# Substitutions in a minibinder against peptide-methionine (R)-S-oxide reductase

The target is peptide-methionine (R)-S-oxide reductase: MLARRTLLGAGLGAALVAVPMSARAGTTSSEADLEARVGEVRYSEAEWRSKLTPEQYEVLRRAATERRWTSALNYEKREGTFKCGGCGSPLFNSSAKYESGSGWPSFWQPLPGAVTEVTDRDFFMVRTEIRCAKCHGHLGHVFDDGPAPTGLRYCMNGVALAFEPKDGTAA

The starting binder is: QLNVSDLMSDDDAAIFGIEDAASEEKLLAWVAKFESEEAARAEIREWLPGDEDKVEAVMRLYRNYRARQ

In silico complex, binder last:
Amino acid sequence: MLARRTLLGAGLGAALVAVPMSARAGTTSSEADLEARVGEVRYSEAEWRSKLTPEQYEVLRRAATERRWTSALNYEKREGTFKCGGCGSPLFNSSAKYESGSGWPSFWQPLPGAVTEVTDRDFFMVRTEIRCAKCHGHLGHVFDDGPAPTGLRYCMNGVALAFEPKDGTAA
Amino acid sequence: QLNVSDLMSDDDAAIFGIEDAASEEKLLAWVAKFESEEAARAEIREWLPGDEDKVEAVMRLYRNYRARQ
């Protein structure tokens, strides 16, 4: 199939000169990315906005990254489970948490089947995005600069997580 | 010796979501290629159409990098 996409956008004023047309490969399509973010747990984006804080929404639904050292979960040392802040799915056991010095909650392994990996291509790098397997919300990225036994660092936005202590004490 | 945290605000760093040293090095190497603000802006807009927050964050990083040359 050799069909070309539509020409450059319309609606520009007469004073704006169209650049010379150069055929360039490498356009990205976002339709598959948008659909891939729809998971088993399904809400409209308006419903997500009503369920999530603004900061949670920007991370889980818009793939923003929180500032380093802002999450209290950087300092969370108790035994328990880190869950998805969007849908409550269990994601990481506290035993996999470690101090990476990065300023984000870091884990060397997720719970089995808890996350999905998506190639995240940017203009200067390629990363592996980590999403909640159940709601497909953005959690962060995984890197290969982590500790034994996996050598992996799951670098997670704390605002996308919720911690449940093992001892069952109500918060 | 220069790293992204020396050249950009925490707000701008968060816009990029740079979470590892290798990605930081790649961004700095990418920024260092441009010889003019016009060239840098034109290329980043080609890669990030409609993402003006990232475009402007790259441009601030570029200007800060050049100011220290």

However believable they seem, all structures and binding effects here are computed predictions, not measurements.

## Step 1: L48Y

What does L48Y do in a binder loop?

Result: The modelled interface is about as good as before, so the start remains the working design. Leu48 rests against target Phe123. Tyrosine keeps that contact and adds a hydrogen bond to target Asp122, without evident benefit.

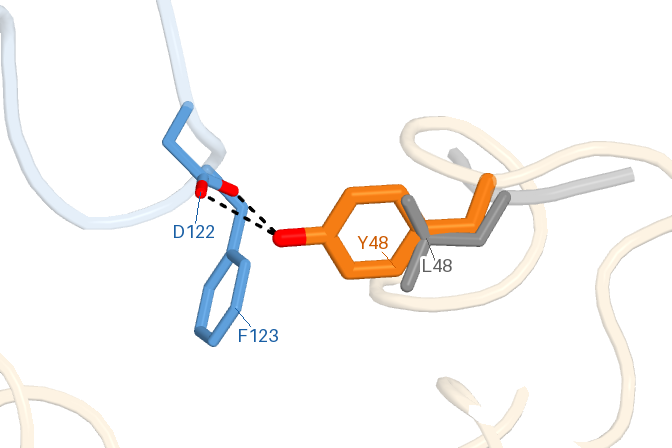
L48Y beside target Asp122 and Phe123, with the old side chain gray, the new one orange and target residues blue. The close-ups each come from a single predicted structure, whose polar contacts are dashed; the discussion ignores those that don't recur across predictions.

## Step 2: E46T

Does E46T, in helix 3, matter?

Result: The two designs are about level by the score, and Glu46 stays. The glutamate only grazes target Arg24 and threonine makes no lasting contact, suggesting a peripheral position.

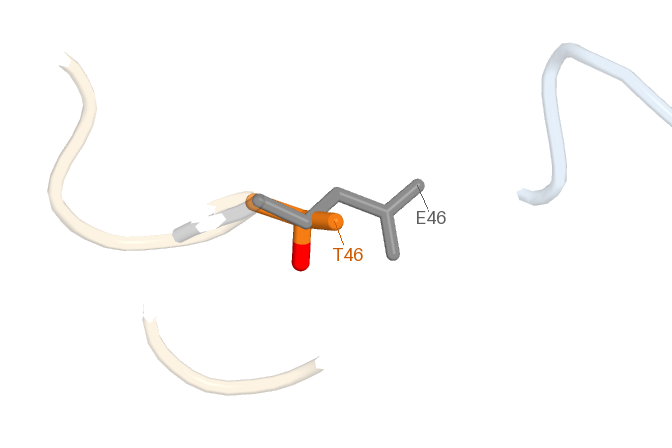
E46T, with the old binder laid onto the new pose and no target residue near enough to draw.

## Step 3: D20E, K26V, I44R

How do D20E, K26V and I44R fare together?

Result: The modelled interface deteriorates sharply, and all are dropped. Beforehand, binder Asp20 lies against target Phe143, Lys26 brushes target Phe124 and Met125, and Ile44 meets target Phe123. Arginine may suit that greasy contact poorly, but the variant cannot be placed reliably and no substitution is isolated.

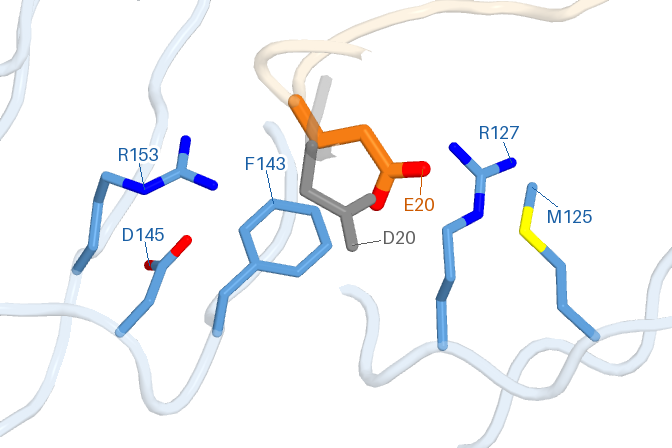
D20E among target Met125, Arg127, Phe143, Asp145 and Arg153.

## Step 4: F16Y, S23E, L27Y

What follows from F16Y, S23E and L27Y?

Result: The modelled interaction gets weaker, so the working design stands. Binder Phe16, Ser23 and Leu27 together cover target Phe123, Phe124 and Met125. Larger, more polar groups may fit this hydrophobic patch badly, though the new pose is too uncertain to tell.

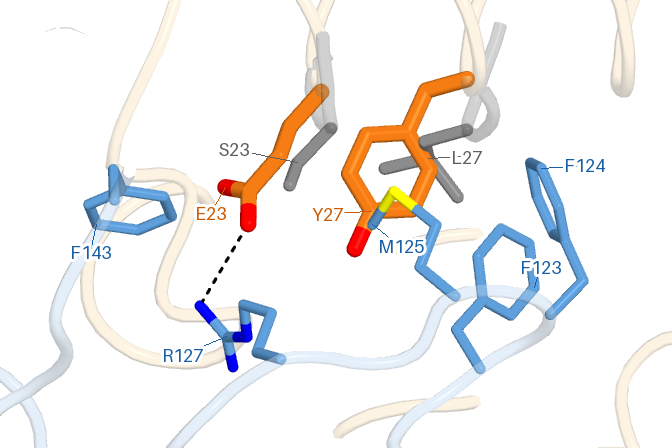
L27Y and S23E near target Phe123, Phe124, Met125, Arg127 and Phe143.

## Step 5: E19H, E24I, A42E

Where do E19H, E24I and A42E lead?

Result: The variant is inferior by the score and is set aside. In a binder loop, Glu19 nestles among target Thr65, Trp104, Phe143 and Cys155. It makes a salt bridge to target Arg127, a hydrogen bond to His141 and a backbone hydrogen bond to Arg153. Binder Glu24 and Ala42 have no stable contacts, so E19H is the likeliest cause, although no dependable pose confirms it.

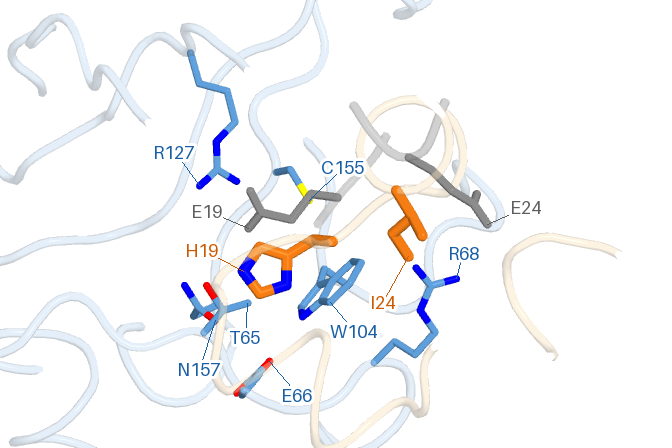
E19H and E24I laid onto the earlier pose, with target residues including Arg68, Trp104 and Arg127.

## Step 6: A13L, W47E, L48Y

What if A13L and W47E accompany L48Y?

Result: The modelled interface improves, and all three enter the working design. Leu13 just reaches target Arg68, where alanine had no partner. Glu47 touches target Phe123 as tryptophan did, and Tyr48 trades that ring for a hydrogen bond to target Asp122.

Binder Asp10 also gains a salt bridge to target Arg68, while binder Phe16, Ser23 and Leu27 lose some packing. L48Y alone changes little, so the gain presumably needs at least one of its companions.

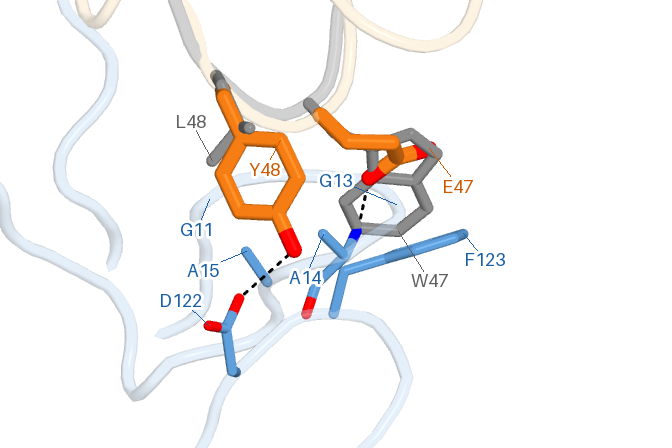
W47E and L48Y near target Asp122 and Phe123, with the old binder laid onto the new pose.

## Step 7: D10L

How does helix 1 respond to D10L?

Result: The modelled interaction gets much weaker, and Asp10 stays. The aspartate lies along target Arg67 and Arg68, pairing with the latter's charge. Leucine cannot form that salt bridge, a plausible cause even though its pose is unresolved.

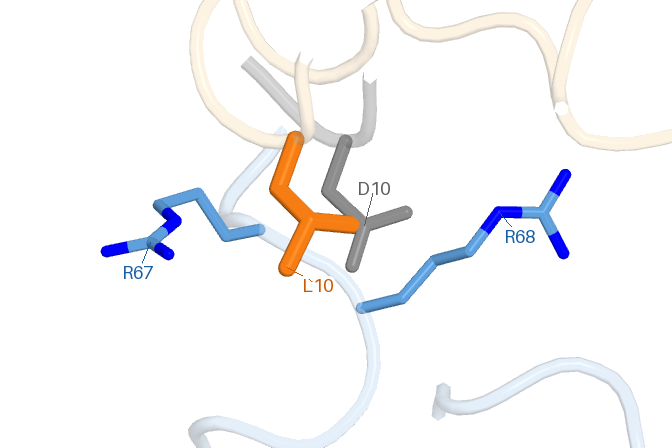
D10L beside target Arg67 and Arg68.

## Step 8: D10N, W30F, Y48Q

What comes of D10N, W30F and Y48Q?

Result: By the score this combination is inferior, and it is dropped. Neutral Asn10 loses the salt bridge to target Arg68. Binder Phe30 reaches target Phe124 as well as Phe123, and Gln48 preserves the hydrogen bond to target Asp122. The lost charge is therefore the natural suspect, though it is not isolated.

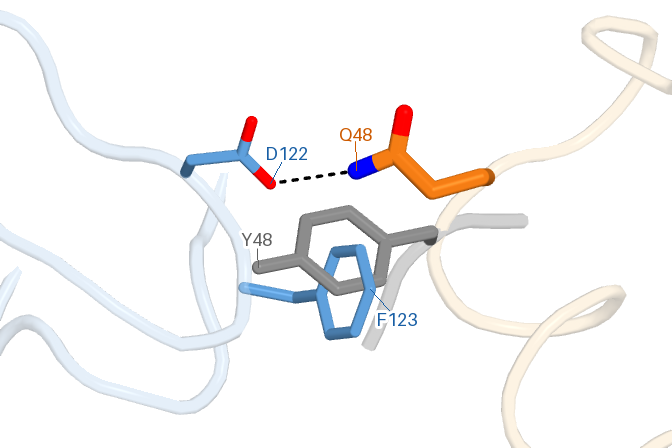
Y48Q beside target Asp122 and Phe123.

## Step 9: F16L

What happens with F16L, at the end of helix 1?

Result: The modelled interaction gets stronger, and Leu16 joins the working design. Phe16 by now only skims target Met125 and Arg127, and leucine has no persistent target contact. The contacts do not explain the gain.

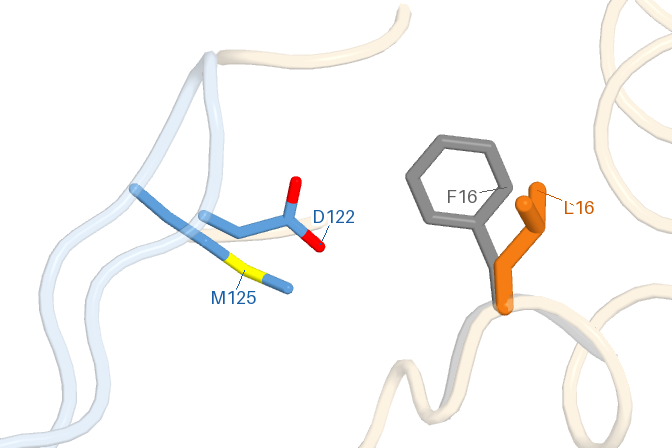
F16L with target Asp122 and Met125.

## Step 10: E19Q, K26A, A57K

How do E19Q, K26A and A57K compare with the working design?

Result: The variant is far inferior by the score and is discarded. Gln19 retains glutamate's packing and hydrogen bonds but loses the salt bridge to target Arg127. Binder Ala26 settles against target Phe124, and position 57 stays out of contact. This points to the charge at position 19, without proving it.

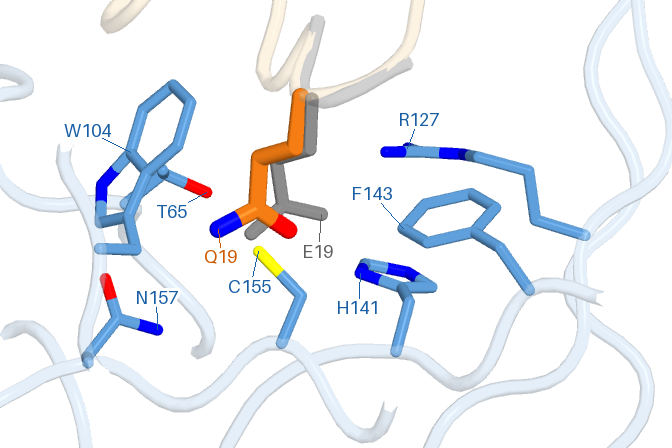
E19Q among target residues including Trp104, Arg127, His141 and Phe143.

## Step 11: A14D

What does A14D bring to helix 1?

Result: The modelled interface deteriorates, so Ala14 remains. Alanine lightly touches target Thr65, Glu66 and Arg67. Aspartate presses against target Arg67, Arg68 and Trp104, forming a salt bridge with Arg68 and a hydrogen bond to its backbone. Binder Asp10 meanwhile loses its packing on Arg67. The added contacts may not repay the cost of fitting a charged group here.

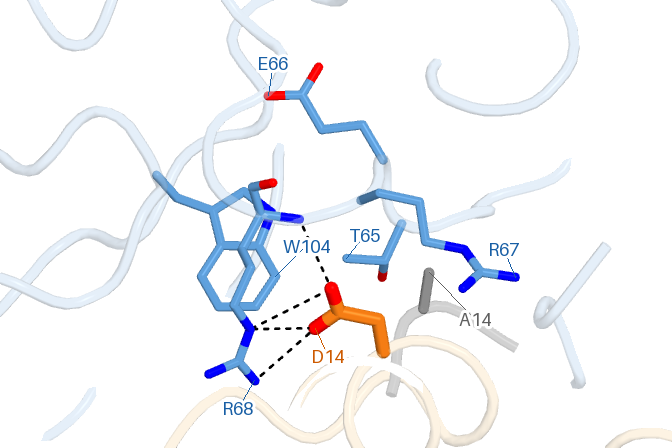
A14D beside target Thr65, Glu66, Arg67, Arg68 and Trp104.

## Step 12: L27K

And L27K, in helix 2?

Result: A much weaker modelled interaction keeps Leu27 in place. Leucine sits against target Phe124, whereas lysine merely grazes target Met125. Losing a nonpolar partner for the ring probably accounts for the decline.

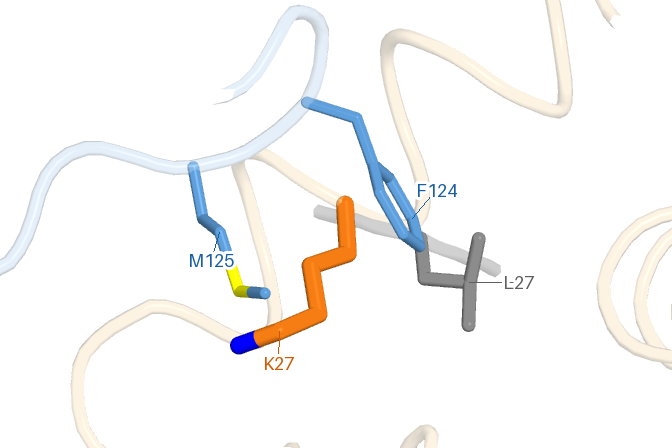
L27K near target Phe124 and Met125.

## Step 13: A14F

How does an aromatic ring, through A14F, perform?

Result: The modelled interface deteriorates greatly, and the substitution is rejected. Phe14 makes fuller contact with target Arg67 than alanine does, but binder Asp10 loses its packing against target Arg67 and Arg68. The ring may disturb that neighboring arrangement.

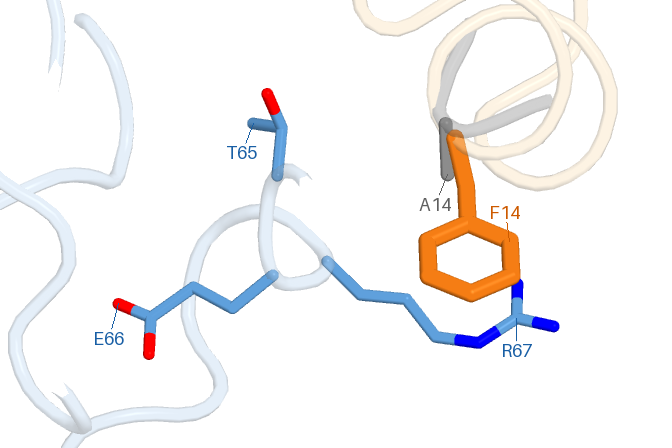
A14F near target Thr65, Glu66 and Arg67, with the old binder laid onto the new pose.

## Step 14: A14E

What about a longer acid, with A14E?

Result: The modelled interaction gets far weaker, and alanine is retained. Glu14 leans on target Arg67, which alanine only brushes, but forms no salt bridge. A nearby opposite charge is apparently not enough.

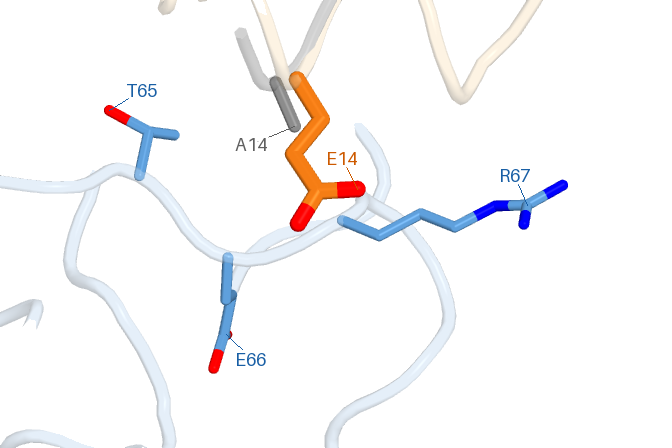
A14E near target Thr65, Glu66 and Arg67.

## Step 15: D10G

What is the effect of D10G, which removes a side chain?

Result: This variant is far inferior by the score and goes no further. Gly10 hardly reaches target Arg67 and loses the salt bridge to target Arg68, which pairs with binder Glu24 instead. As with leucine and asparagine, the missing charge at position 10 seems important, and glycine may also loosen the helix.

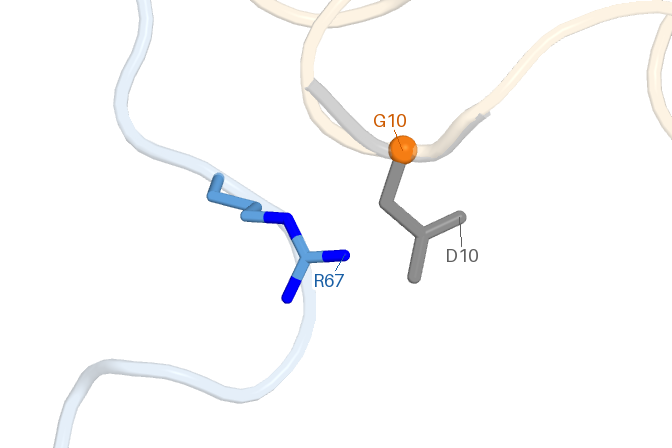
D10G beside target Arg67, with the old binder laid onto the new pose.

## Step 16: A14S

What does adding a hydroxyl through A14S do?

Result: The modelled interface deteriorates steeply, leaving Ala14 in place. Both side chains make the same glancing contacts with target Thr65, Glu66 and Arg67, so these offer no explanation. Every replacement tried is larger than alanine, which hints at limited room, although the penalty does not track size.

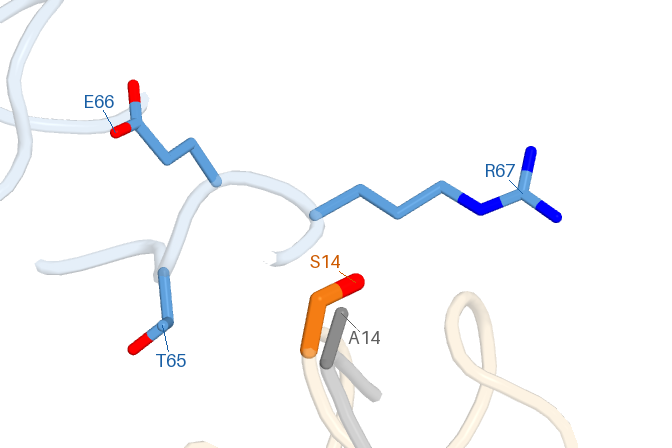
A14S near target Thr65, Glu66 and Arg67.

## Step 17: D10P, A14L, E19Q

How do D10P, A14L and E19Q combine?

Result: The modelled interaction becomes much weaker, and none is kept. They remove the acids that pair with target Arg68 and Arg127, enlarge binder Ala14 and put proline in a helix. Without a trustworthy pose, their shares cannot be judged.

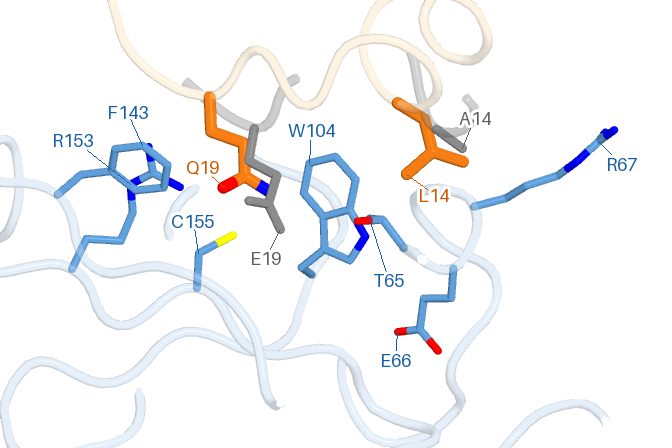
E19Q and A14L among target residues including Thr65, Arg67, Trp104 and Phe143.

## Step 18: W30L

What does W30L change in helix 2?

Result: The variant is superior by the score and becomes the working design. Leucine keeps tryptophan's contact with target Phe123, and binder Ile44 now packs against that ring too. The smaller side chain may let the helices fit around it more closely.

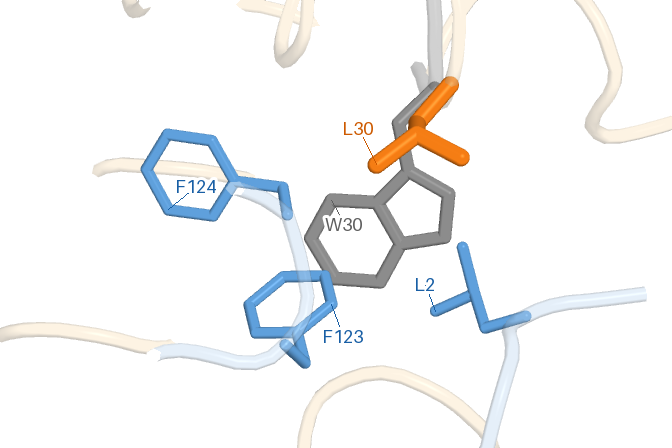
W30L near target Phe123 and Phe124.

## Step 19: L16F, S23A, L27I

Where do L16F, S23A and L27I take the design?

Result: The modelled interface deteriorates severely, and the working design stands. Phe16 meets target Phe124, whereas leucine grazed target Met125. Ala23 loosens serine's contact with Met125, and Ile27 keeps leucine's with Phe124. The pose shifts and binder Glu19 loses its packing on target Thr65, but no single substitution can be blamed.

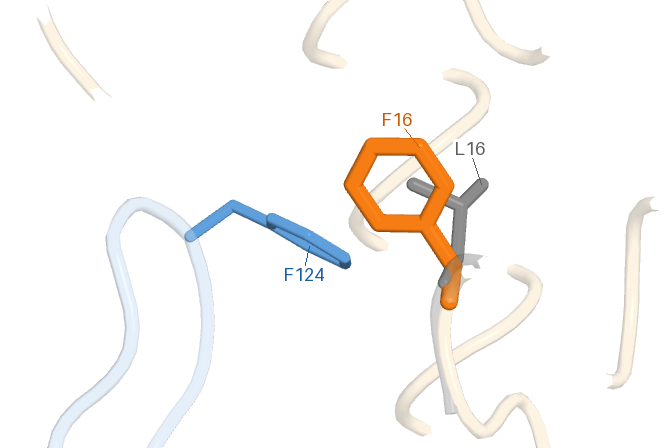
L16F beside target Phe124.

## What this target wants

The best design comes from step 18. It carries A13L, F16L, W30L, W47E and L48Y, is far superior to the start by the score, and has a confidently predicted interface.

Its sequence is: QLNVSDLMSDDDLAILGIEDAASEEKLLALVAKFESEEAARAEIREEYPGDEDKVEAVMRLYRNYRARQ

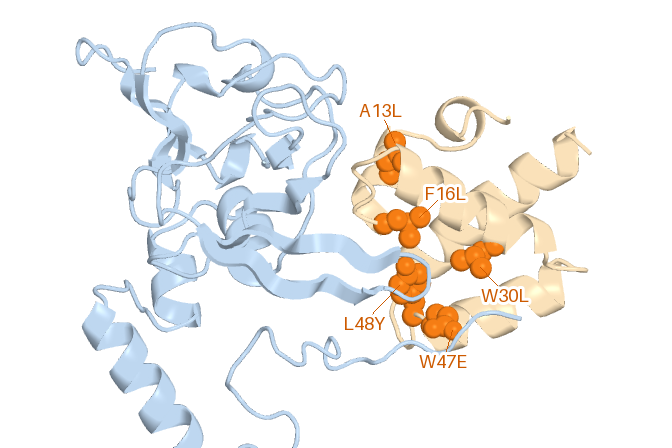
The final complex, with the target pale blue, the binder pale orange and side chains that differ from the start as orange spheres.

The predictions favor acids facing the target's arginines. Binder Glu19 pairs with target Arg127 within a web of packing and hydrogen bonds, and Asp10 pairs with target Arg68. Binder Asp11 pairs with target Arg67, though it is never varied. Binder Gly17, Ile18 and Asp20 add loop contacts to target Arg127, Phe124 and Phe143, respectively.

For target Phe123 and Phe124, the predictions favor medium-sized aliphatic partners: binder Leu27 and Leu30, supported by Ile44. Around them, binder Ser23 meets target Met125, Glu47 touches target Phe123, and Tyr48 hydrogen-bonds to target Asp122. Leucine is also preferred to phenylalanine at binder position 16, despite little contact.

They disfavor removing the charge at binder positions 10 or 19, placing lysine at 27, and every tested replacement of Ala14, even those that add contacts.